User: The target is a DUF3022 domain-containing protein from Trinickia, possibly just one domain of it, and the binder is a nanobody.

Target sequence: MTAALDVRPSVVEIEHALSKSFPYPSTAITHVTDSRGVVTIRVSWVASAATMSILDSRCALNLVFEPEATARYAALRGADRLRAREGLRTLAEDEVRAHLPTGDSDLTECNLTVGVRASTIDEAVRGRA

Starting design: EVQLAESGGGLVEPGGSLRLSCAASGRISGIQQVGWGRQAPGKQRELVATILFDFLTNYVDSVKGRFTISRDNAKNTVYLQMNSLKPEDTAVYYCNALVQTGEDKYEHSWGQGTQVTVSS

The two are predicted to dock like this:
């Protein structure tokens, strides 16, 4: 029987790292945890795409952590823990850069979802180039 | 209130280049997005280039590859480099900021505009 692990400090650390790329007050960063222990960190903002004239879009990036991923992060210490949360910040930037509509696309709402698995945490620690 | 000041407009021949500058001042906290819009005679104002956060740019197709938006955070200044200018780029160009003004309220702030004329 594994002792209960309080994952809230881990989630707060990751939210703080994300805020370096998605700064308050321009964005809202919140989280929920479901009954299975899946944590979803939601980064949301308002933007106008160039092709949407002046109309604004409400956008979000959802990072969905499997319980094993949250536990994997929580077990890290020192430099590995820092590398993991910085790697997650970079992942978030890359997903937004790669998947938001660009150009003349007509966009009324934009939502992205990225699954974070234990292997995602391991990759973030390694700082994959 | 955010104040935006444009400069760099003018008259240029087709194929020429201009660089527009926009300095932001006043209450700059809450700036979500900066960009450039333009309004040609008889047309609605349109955003043509935006930069969100410090890393995410977007352009309308008619200016892609010719216009480049950039930001100097130390100076709170946004630039629009316009190359290979065409007569259809003739417009008043406005700096734009999308600014959070309340908990869930967002407003566009616009500068006074600078005229760009591309004339053969």
């Amino acid at each position: 029987m594994t002792a209960a692990l309080d994952v809230r400090p881990s989630v707060v650390e990751i939210e703080h790292a994300l805020s370096k790329s998605f700064p308050y007050p321009s964005t809202a960063i919140t989280h929920v945890t479901d009954s299975r222990g899946v944590v979803t960190i939601r980064v949301s903002w308002v933007a106008s795409a160039a092709t949407m004239s002046i109309l604004d879009s409400r956008c979000a990036l959802n990072l969905v952590f499997e319980p094993e991923a949250t536990a994997r992060y929580a077990a890290l210490r020192g430099a590995d823990r820092l590398r993991a949360r910085e790697g997650l910040r970079t992942l978030a930037e890359d997903e937004v850069r790669a998947h938001l509509p660009t150009g003349d696309s007509d966009l009324t709402e934009c939502n992205l979802t990225v699954g974070v698995r234990a292997s995602t945490i391991d990759e973030a620690v390694r700082g994959r180039a | 209130e955010v104040q935006l000041a444009e400069s760099g407009g003018g008259l240029v021949e087709p194929g020429g280049s201009l660089r527009l500058s926009c300095a932001a001042s006043g209450r700059i906290s809450g700036i979500q997005q900066v960009g450039w819009g333009r309004q040609a005679p008889g047309k609605q104002r349109e955003l043509v280039a935006t930069i969100l956060f410090d890393f995410l740019t977007n352009y309308v197709d008619s200016v892609k590859g010719r216009f480049t938006i950039s930001r100097d955070n130390a100076k709170n200044t946004v630039y629009l480099q316009m190359n290979s200018l065409k007569p259809e780029d003739t417009a008043v160009y406005y700096c734009n900021a999308l600014v959070q003004t309340g908990e869930d309220k967002y407003e566009h702030s616009w500068g006074q505009g600078t005229q760009v004329t591309v004339s053969s």

How does the starting design sit?

Model: All structures and binding outcomes here are predictions from modeled complexes, not measurements. Numbering runs sequentially along each chain, without an antibody scheme.

The binder's CDR2 lays Leu52, Phe53, Phe55 and Leu56 across a largely hydrophobic target patch that includes Phe22, Trp45 and Val96. In CDR1, Gln32 and Gln33 hydrogen-bond to the backbone of target Val46 and Ser48. In CDR3, Leu98 and Tyr106 meet target Ala47 and Val46, while Asp104 forms a salt bridge with target Arg58.

User: In the first trial, what do p.Leu52Val and p.Leu98Tyr do to the strength of the complex?

Model: They are predicted to strengthen it, so this becomes the working design. Binder Leu52 rests against target Trp45, which the shorter valine only grazes. Tyr98 keeps leucine's contact with target Ala47 and adds Ser48 and Asp56. A ring with a hydroxyl may suit that partly polar surface, though the paired substitutions share the credit.

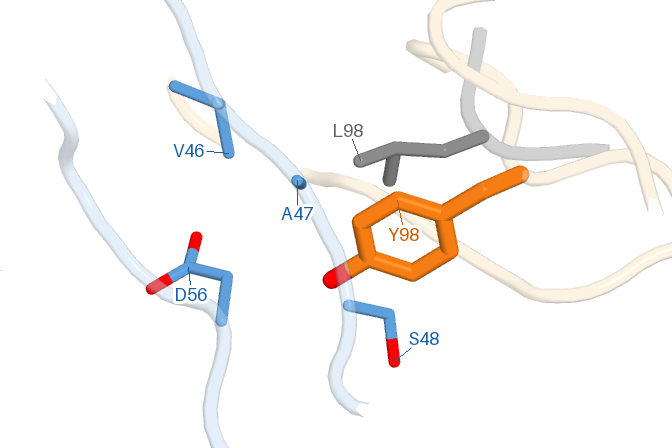
Close-up of p.Leu98Tyr, old side chain gray and new orange, with target Val46, Ala47, Ser48 and Asp56 in blue. These views use one predicted model apiece and draw its polar contacts as dashes; the description keeps to bonds found in a majority of the models.

User: Would p.Gln33Asn with p.Val52Ile tighten or loosen the grip on the target?

Model: Loosen it greatly, the predictions say. The variant has no reliable placement, so its contacts are unknown. Asparagine may be too short for binder Gln33's hydrogen bond to target Ser48, or isoleucine may fit awkwardly beside target Trp45.

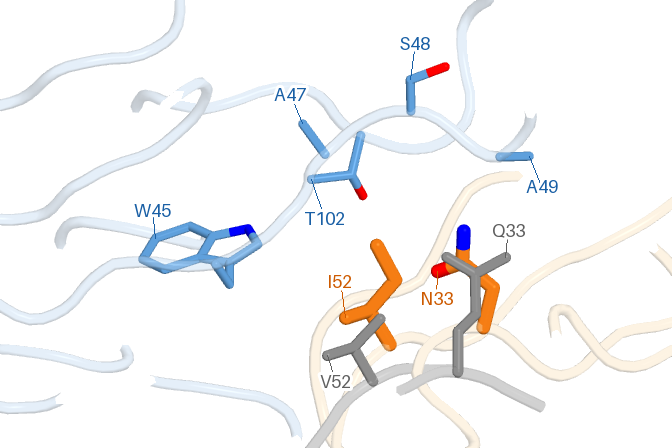
Close-up of p.Gln33Asn and p.Val52Ile with target Trp45, Ala47, Ser48, Ala49 and Thr102.

User: Where does a variant with p.Ile31Leu and p.Tyr98Leu stand relative to the working design?

Model: Behind it in predicted binding. In CDR1, position 31 loses its faint touch on target Ser26. Leu98 meets target Val46 and Ala47 but gives up tyrosine's reach to Ser48 and Asp56. That fits a preference for tyrosine without proving one.

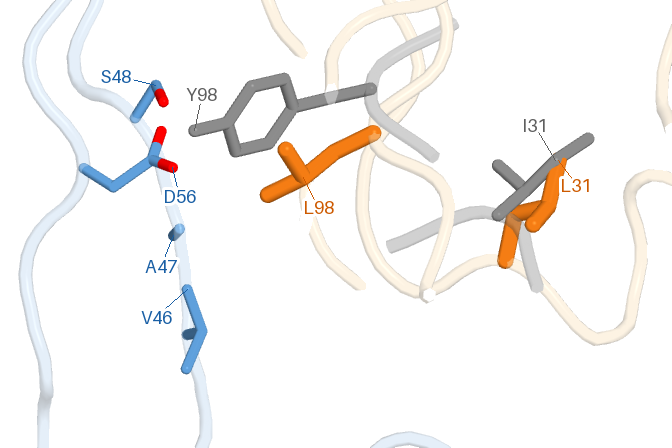
Close-up of p.Tyr98Leu and p.Ile31Leu with target Val46, Ala47, Ser48 and Asp56.

User: Do p.Ser29His and p.Thr50Gly hurt binding?

Model: Yes, badly, in the predictions. Either residue at CDR1 position 29 just brushes target Pro25, and neither at CDR2 position 50 makes lasting contact, so local contacts explain little. The binder shifts and its Tyr98 leaves target Ala47. Perhaps glycine removes support beneath CDR2.

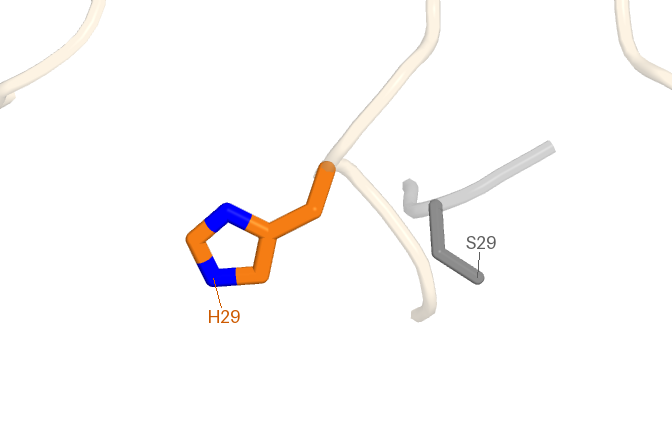
Close-up of p.Ser29His, with no target residue near enough to draw.

User: Suppose p.Phe53Met and p.Tyr106Trp were introduced. What would happen?

Model: Predicted binding would weaken sharply, with no dependable docking. Binder Phe53 nestles against target Phe22, Thr27 and Trp45, where flexible methionine may be a poor replacement for a flat ring. Tryptophan might also be too bulky where binder Tyr106 meets target Val46.

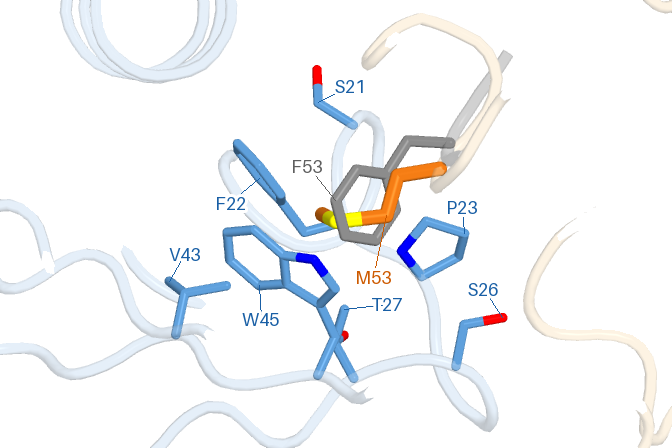
Close-up of p.Phe53Met laid onto the earlier design's pose, with target Phe22, Pro23, Thr27 and Trp45.

User: Is the interaction likely to be reinforced by p.Asn58Arg?

Model: Yes, it is predicted to be reinforced, and the substitution joins the working design. In CDR2, Asn58 lies against target Thr102, whereas arginine hydrogen-bonds to the backbone of target Gly103. Its length and hydrogen-bond donors plausibly suit that loop's carbonyls. Binder framework Leu47 also gains contact with target Met52.

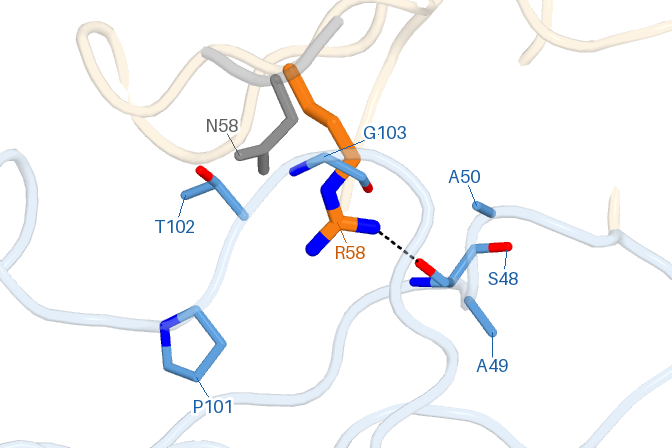
Close-up of p.Asn58Arg with target Ala50, Pro101, Thr102 and Gly103.

User: What does p.Tyr106Leu do to the strength of the complex?

Model: It weakens it, as modeled. Leucine keeps tyrosine's contact with target Val46 and adds Ser48, but the binder moves. Its Ile31 and Gln33 lose hydrogen bonds to target Ser26 and Ser48, which may outweigh the bonds gained elsewhere in this design.

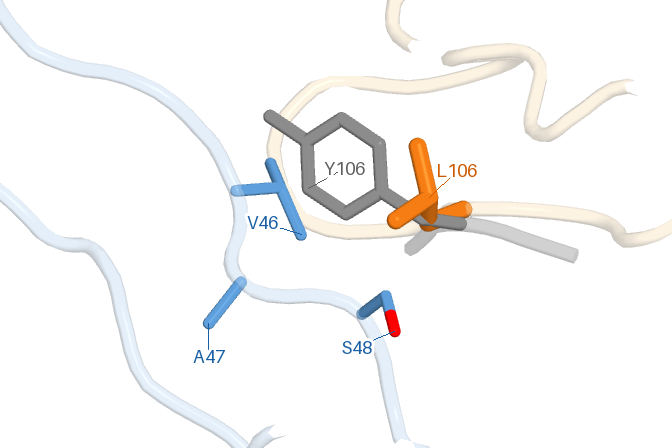
Close-up of p.Tyr106Leu, the old binder laid onto the new pose, with target Val46, Ala47 and Ser48.

User: Would p.Asp54Thr tighten or loosen the grip?

Model: Loosen it considerably, by prediction. In CDR2, Asp54 has no persistent partner, while threonine hydrogen-bonds to the backbone of target Lys20 and Ser21 and touches Pro23. However, the binder shifts: its Gln33 loses the bond to target Ser48, Phe55 leaves Arg97, and Leu56 trades Val96 for Arg97. The local gain seems costly in this setting.

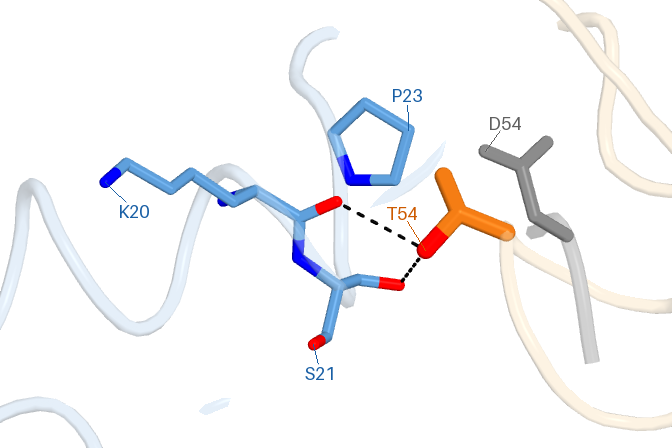
Close-up of p.Asp54Thr with target Lys20, Ser21 and Pro23.

User: Where does p.Asp54Thr combined with p.Tyr98Leu stand?

Model: Behind the working design in predicted binding, though less so than with threonine alone. Binder Thr54 bonds to target Ser21's backbone, and Leu98 retains only Ser48 among tyrosine's partners. The binder shifts again, and its Ile31 and Gln33 lose their hydrogen bonds. The contacts don't explain why leucine softens the loss.

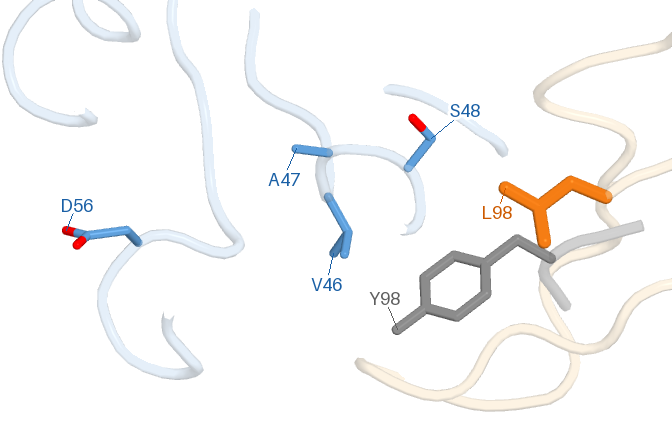
Close-up of p.Tyr98Leu with target Val46, Ala47, Ser48 and Asp56.

User: Does p.Val52Leu hurt binding?

Model: Yes, it is expected to. Leucine restores the contact with target Trp45 that valine hardly makes, but neighboring binder Phe55 comes away from target Val96 and Arg97. In this arrangement, the extra bulk may nudge CDR2 off that helix.

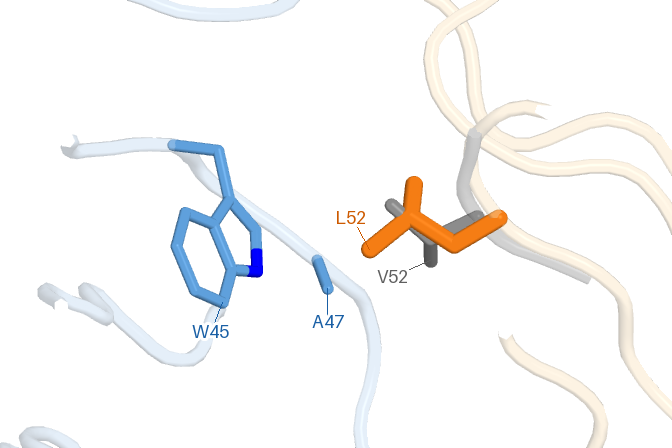
Close-up of p.Val52Leu with target Trp45 and Ala47.

User: Suppose p.Phe55Gly, p.Arg58His and p.Asp104Met were introduced together. What then?

Model: Predicted binding would fall steeply, leaving no trustworthy model of the complex. Glycine removes a ring spanning target Ser21, Phe22, Glu93, Val96 and Arg97. Histidine lacks arginine's reach toward target Gly103, and methionine cannot form the salt bridge to target Arg58. Any of these could contribute.

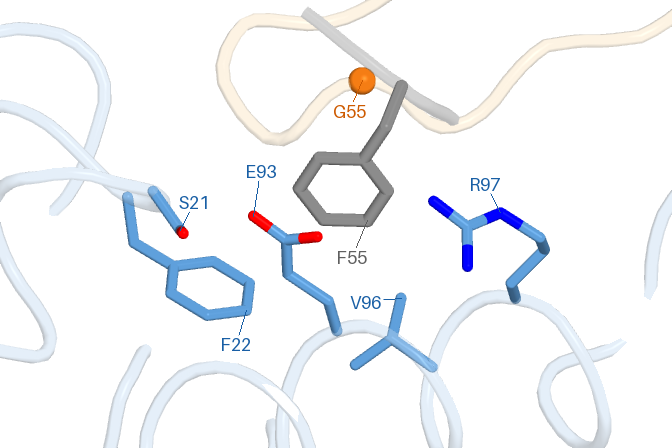
Close-up of p.Phe55Gly laid onto the earlier design's pose, with target Ser21, Phe22, Glu93, Val96 and Arg97.

User: Is the interaction likely to be reinforced by p.Ile31Ser, p.Tyr98Ser and p.Tyr106Phe?

Model: No, it is predicted to be severely undermined. Binder Ser31 adds a hydrogen bond to target Ser26, and Phe106 adds target Asp56 to its Val46 contact. But Ser98 swaps tyrosine's broad coverage for a hydrogen bond to target Ser48, and the shifted binder loses contacts with target Met52 and Arg97. Small polar side chains may not repay the lost packing.

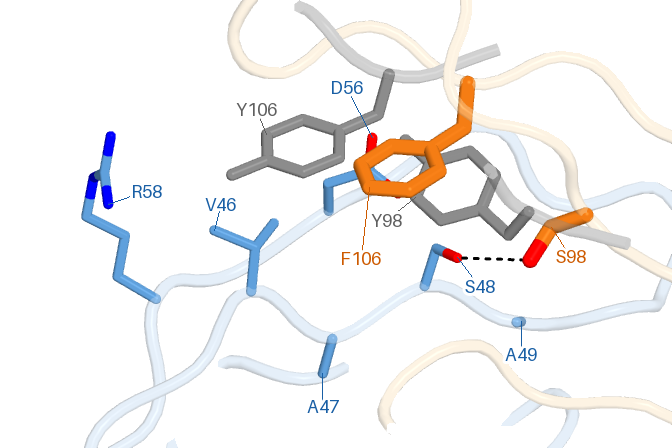
Close-up of p.Tyr98Ser and p.Tyr106Phe with target Val46, Ala47, Ser48 and Asp56.

User: What do p.Val52Leu, p.Asp54Thr and p.Tyr106Leu together do to the strength of the complex?

Model: They strengthen it in the predictions, and all three enter the working design, although each alone is a setback. The binder repositions, so Leu52 now skims target Leu100, where valine skimmed Trp45 and Ala47. Thr54 bonds to the backbone of target Lys20 and Ser21, and Leu106 covers target Val46 and Ser48.

Binder Gln33 lets go of target Ser48, while Gln32 bonds to Val46's backbone and Gln100 gains contact with Val46. The substitutions may favor a shared arrangement that none supports well alone.

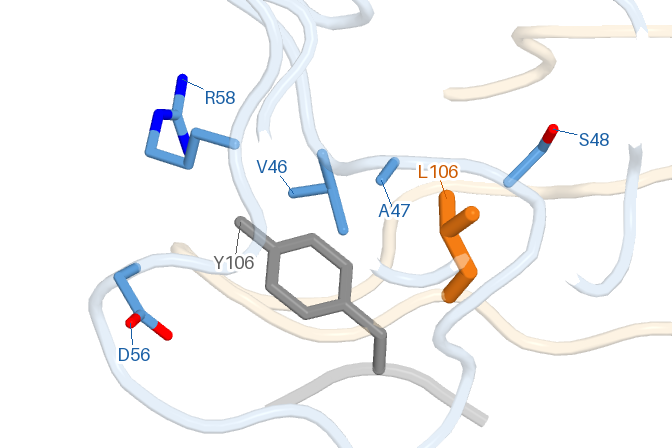
Close-up of p.Tyr106Leu with target Val46, Ala47, Ser48, Asp56 and Arg58.

User: Would p.Thr101Val tighten or loosen the grip?

Model: Neither, the predictions suggest, so the working design keeps threonine. Neither side chain at this CDR3 position engages the target consistently, so replacing a hydroxyl with a methyl probably matters little.

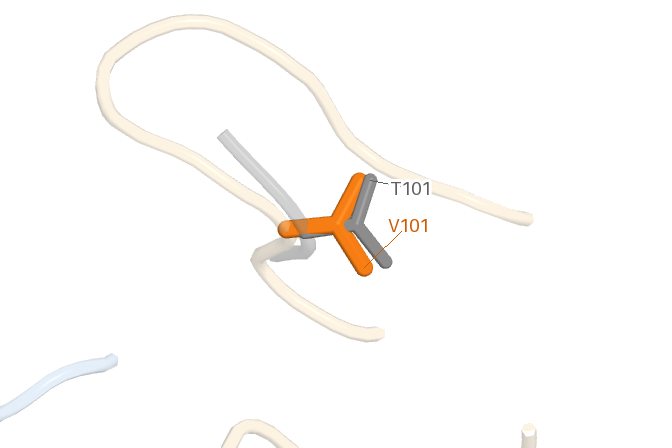
Close-up of p.Thr101Val, with no target residue near enough to draw.

User: Where does a variant with p.Phe53Leu, p.Gln100Ser and p.Leu106His stand?

Model: Far behind in predicted binding, with no credible placement. Position 53 again loses its ring against target Phe22 and Trp45. Serine may fall short of target Val46, which binder Gln100 reaches, and histidine brings polarity to Leu106's contact with that same valine. Their effects cannot be separated.

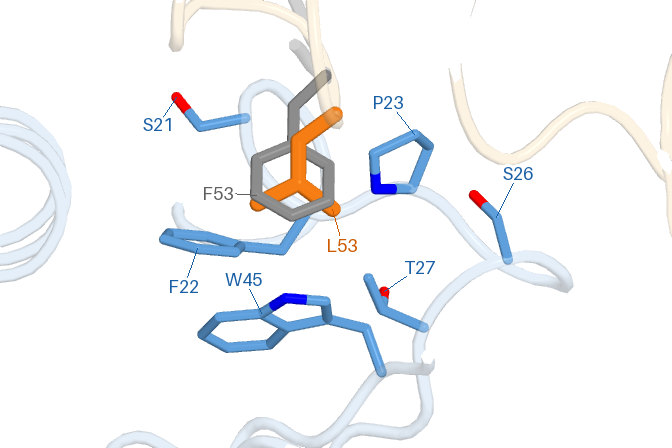
Close-up of p.Phe53Leu with target Phe22, Pro23, Thr27 and Trp45.

User: Do p.Gln32His and p.Glu103Gly hurt binding?

Model: No, predicted binding is essentially unchanged, and neither is kept. Binder His32 hydrogen-bonds to target Ser26 in place of glutamine's bond to Val46. As the binder shifts, target Arg58 loses its bond to the backbone of binder position 103 and its salt bridge with binder Asp104. New contacts, including binder Phe53 with target Val96 and Tyr98 with Val46, may compensate.

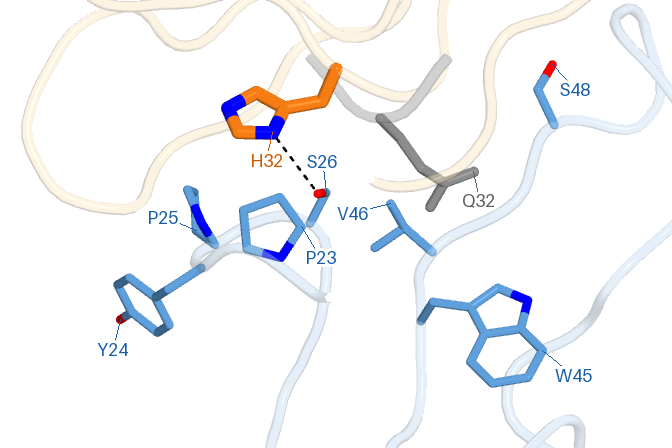
Close-up of p.Gln32His with target Pro25, Ser26, Trp45 and Val46.

User: Suppose p.Thr54Val and p.Leu56Glu were introduced. What would happen?

Model: Binding is expected to weaken drastically, and the docking becomes too uncertain to read. Valine resembles binder Thr54 in shape but lacks the hydroxyl that bonds to target Lys20 and Ser21. Glutamate could in principle pair with target Arg97, but it replaces Leu56's nonpolar contact there with a charge beside a hydrophobic patch. Either could be responsible.

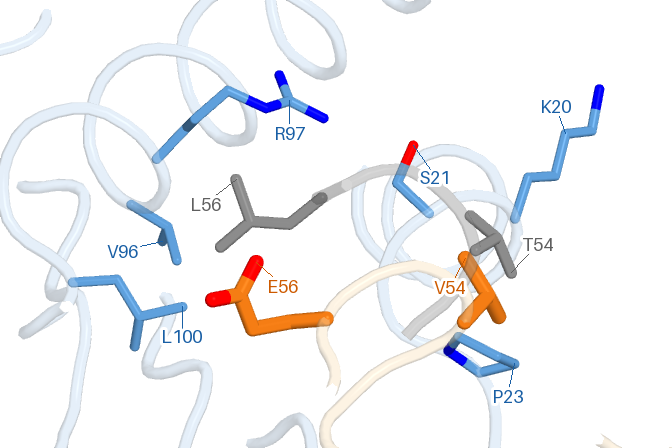
Close-up of p.Thr54Val and p.Leu56Glu with target Lys20, Ser21, Pro23, Val96 and Arg97.

User: Which design is best overall?

Model: The one carrying p.Asp54Thr, p.Asn58Arg, p.Leu98Tyr and p.Tyr106Leu, with position 52 back at leucine. Its predicted binding is far better than the starting design's, with moderate confidence in the modeled interface.

Final design: EVQLAESGGGLVEPGGSLRLSCAASGRISGIQQVGWGRQAPGKQRELVATILFTFLTRYVDSVKGRFTISRDNAKNTVYLQMNSLKPEDTAVYYCNAYVQTGEDKLEHSWGQGTQVTVSS

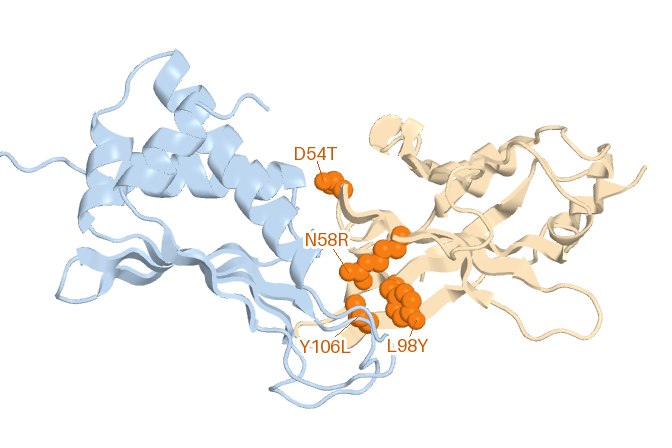
The whole final complex, target pale blue and binder pale orange, with side chains that differ from the start as orange spheres.

User: What does this target want from a binder?

Model: The predictions favor an interface carried by CDR2. Aromatic Phe53 and Phe55 cover the target patch around Phe22, Trp45 and Val96, with nonpolar Leu56 against target Arg97. Thr54 offers a small hydrogen-bond donor to the backbone of target Lys20 and Ser21, and binder Arg58 a long one to the target loop around Leu100.

Along the target's Val46 strand, they favor a hydrogen-bonding residue at binder position 32 and side chains at 100 and 106 that reach the valine. Tyr98 belongs to every improved design, although it is not among the final design's main contacts. Binder Asp104's salt bridge appears replaceable, and position 101 tolerates valine.

The predictions argue against removing the CDR2 rings, putting glycine at 50, serine at 98 or glutamate at 56, though each comes only with other substitutions. They also argue against judging Leu52, Thr54 and Leu106 separately, since these are favored as a set.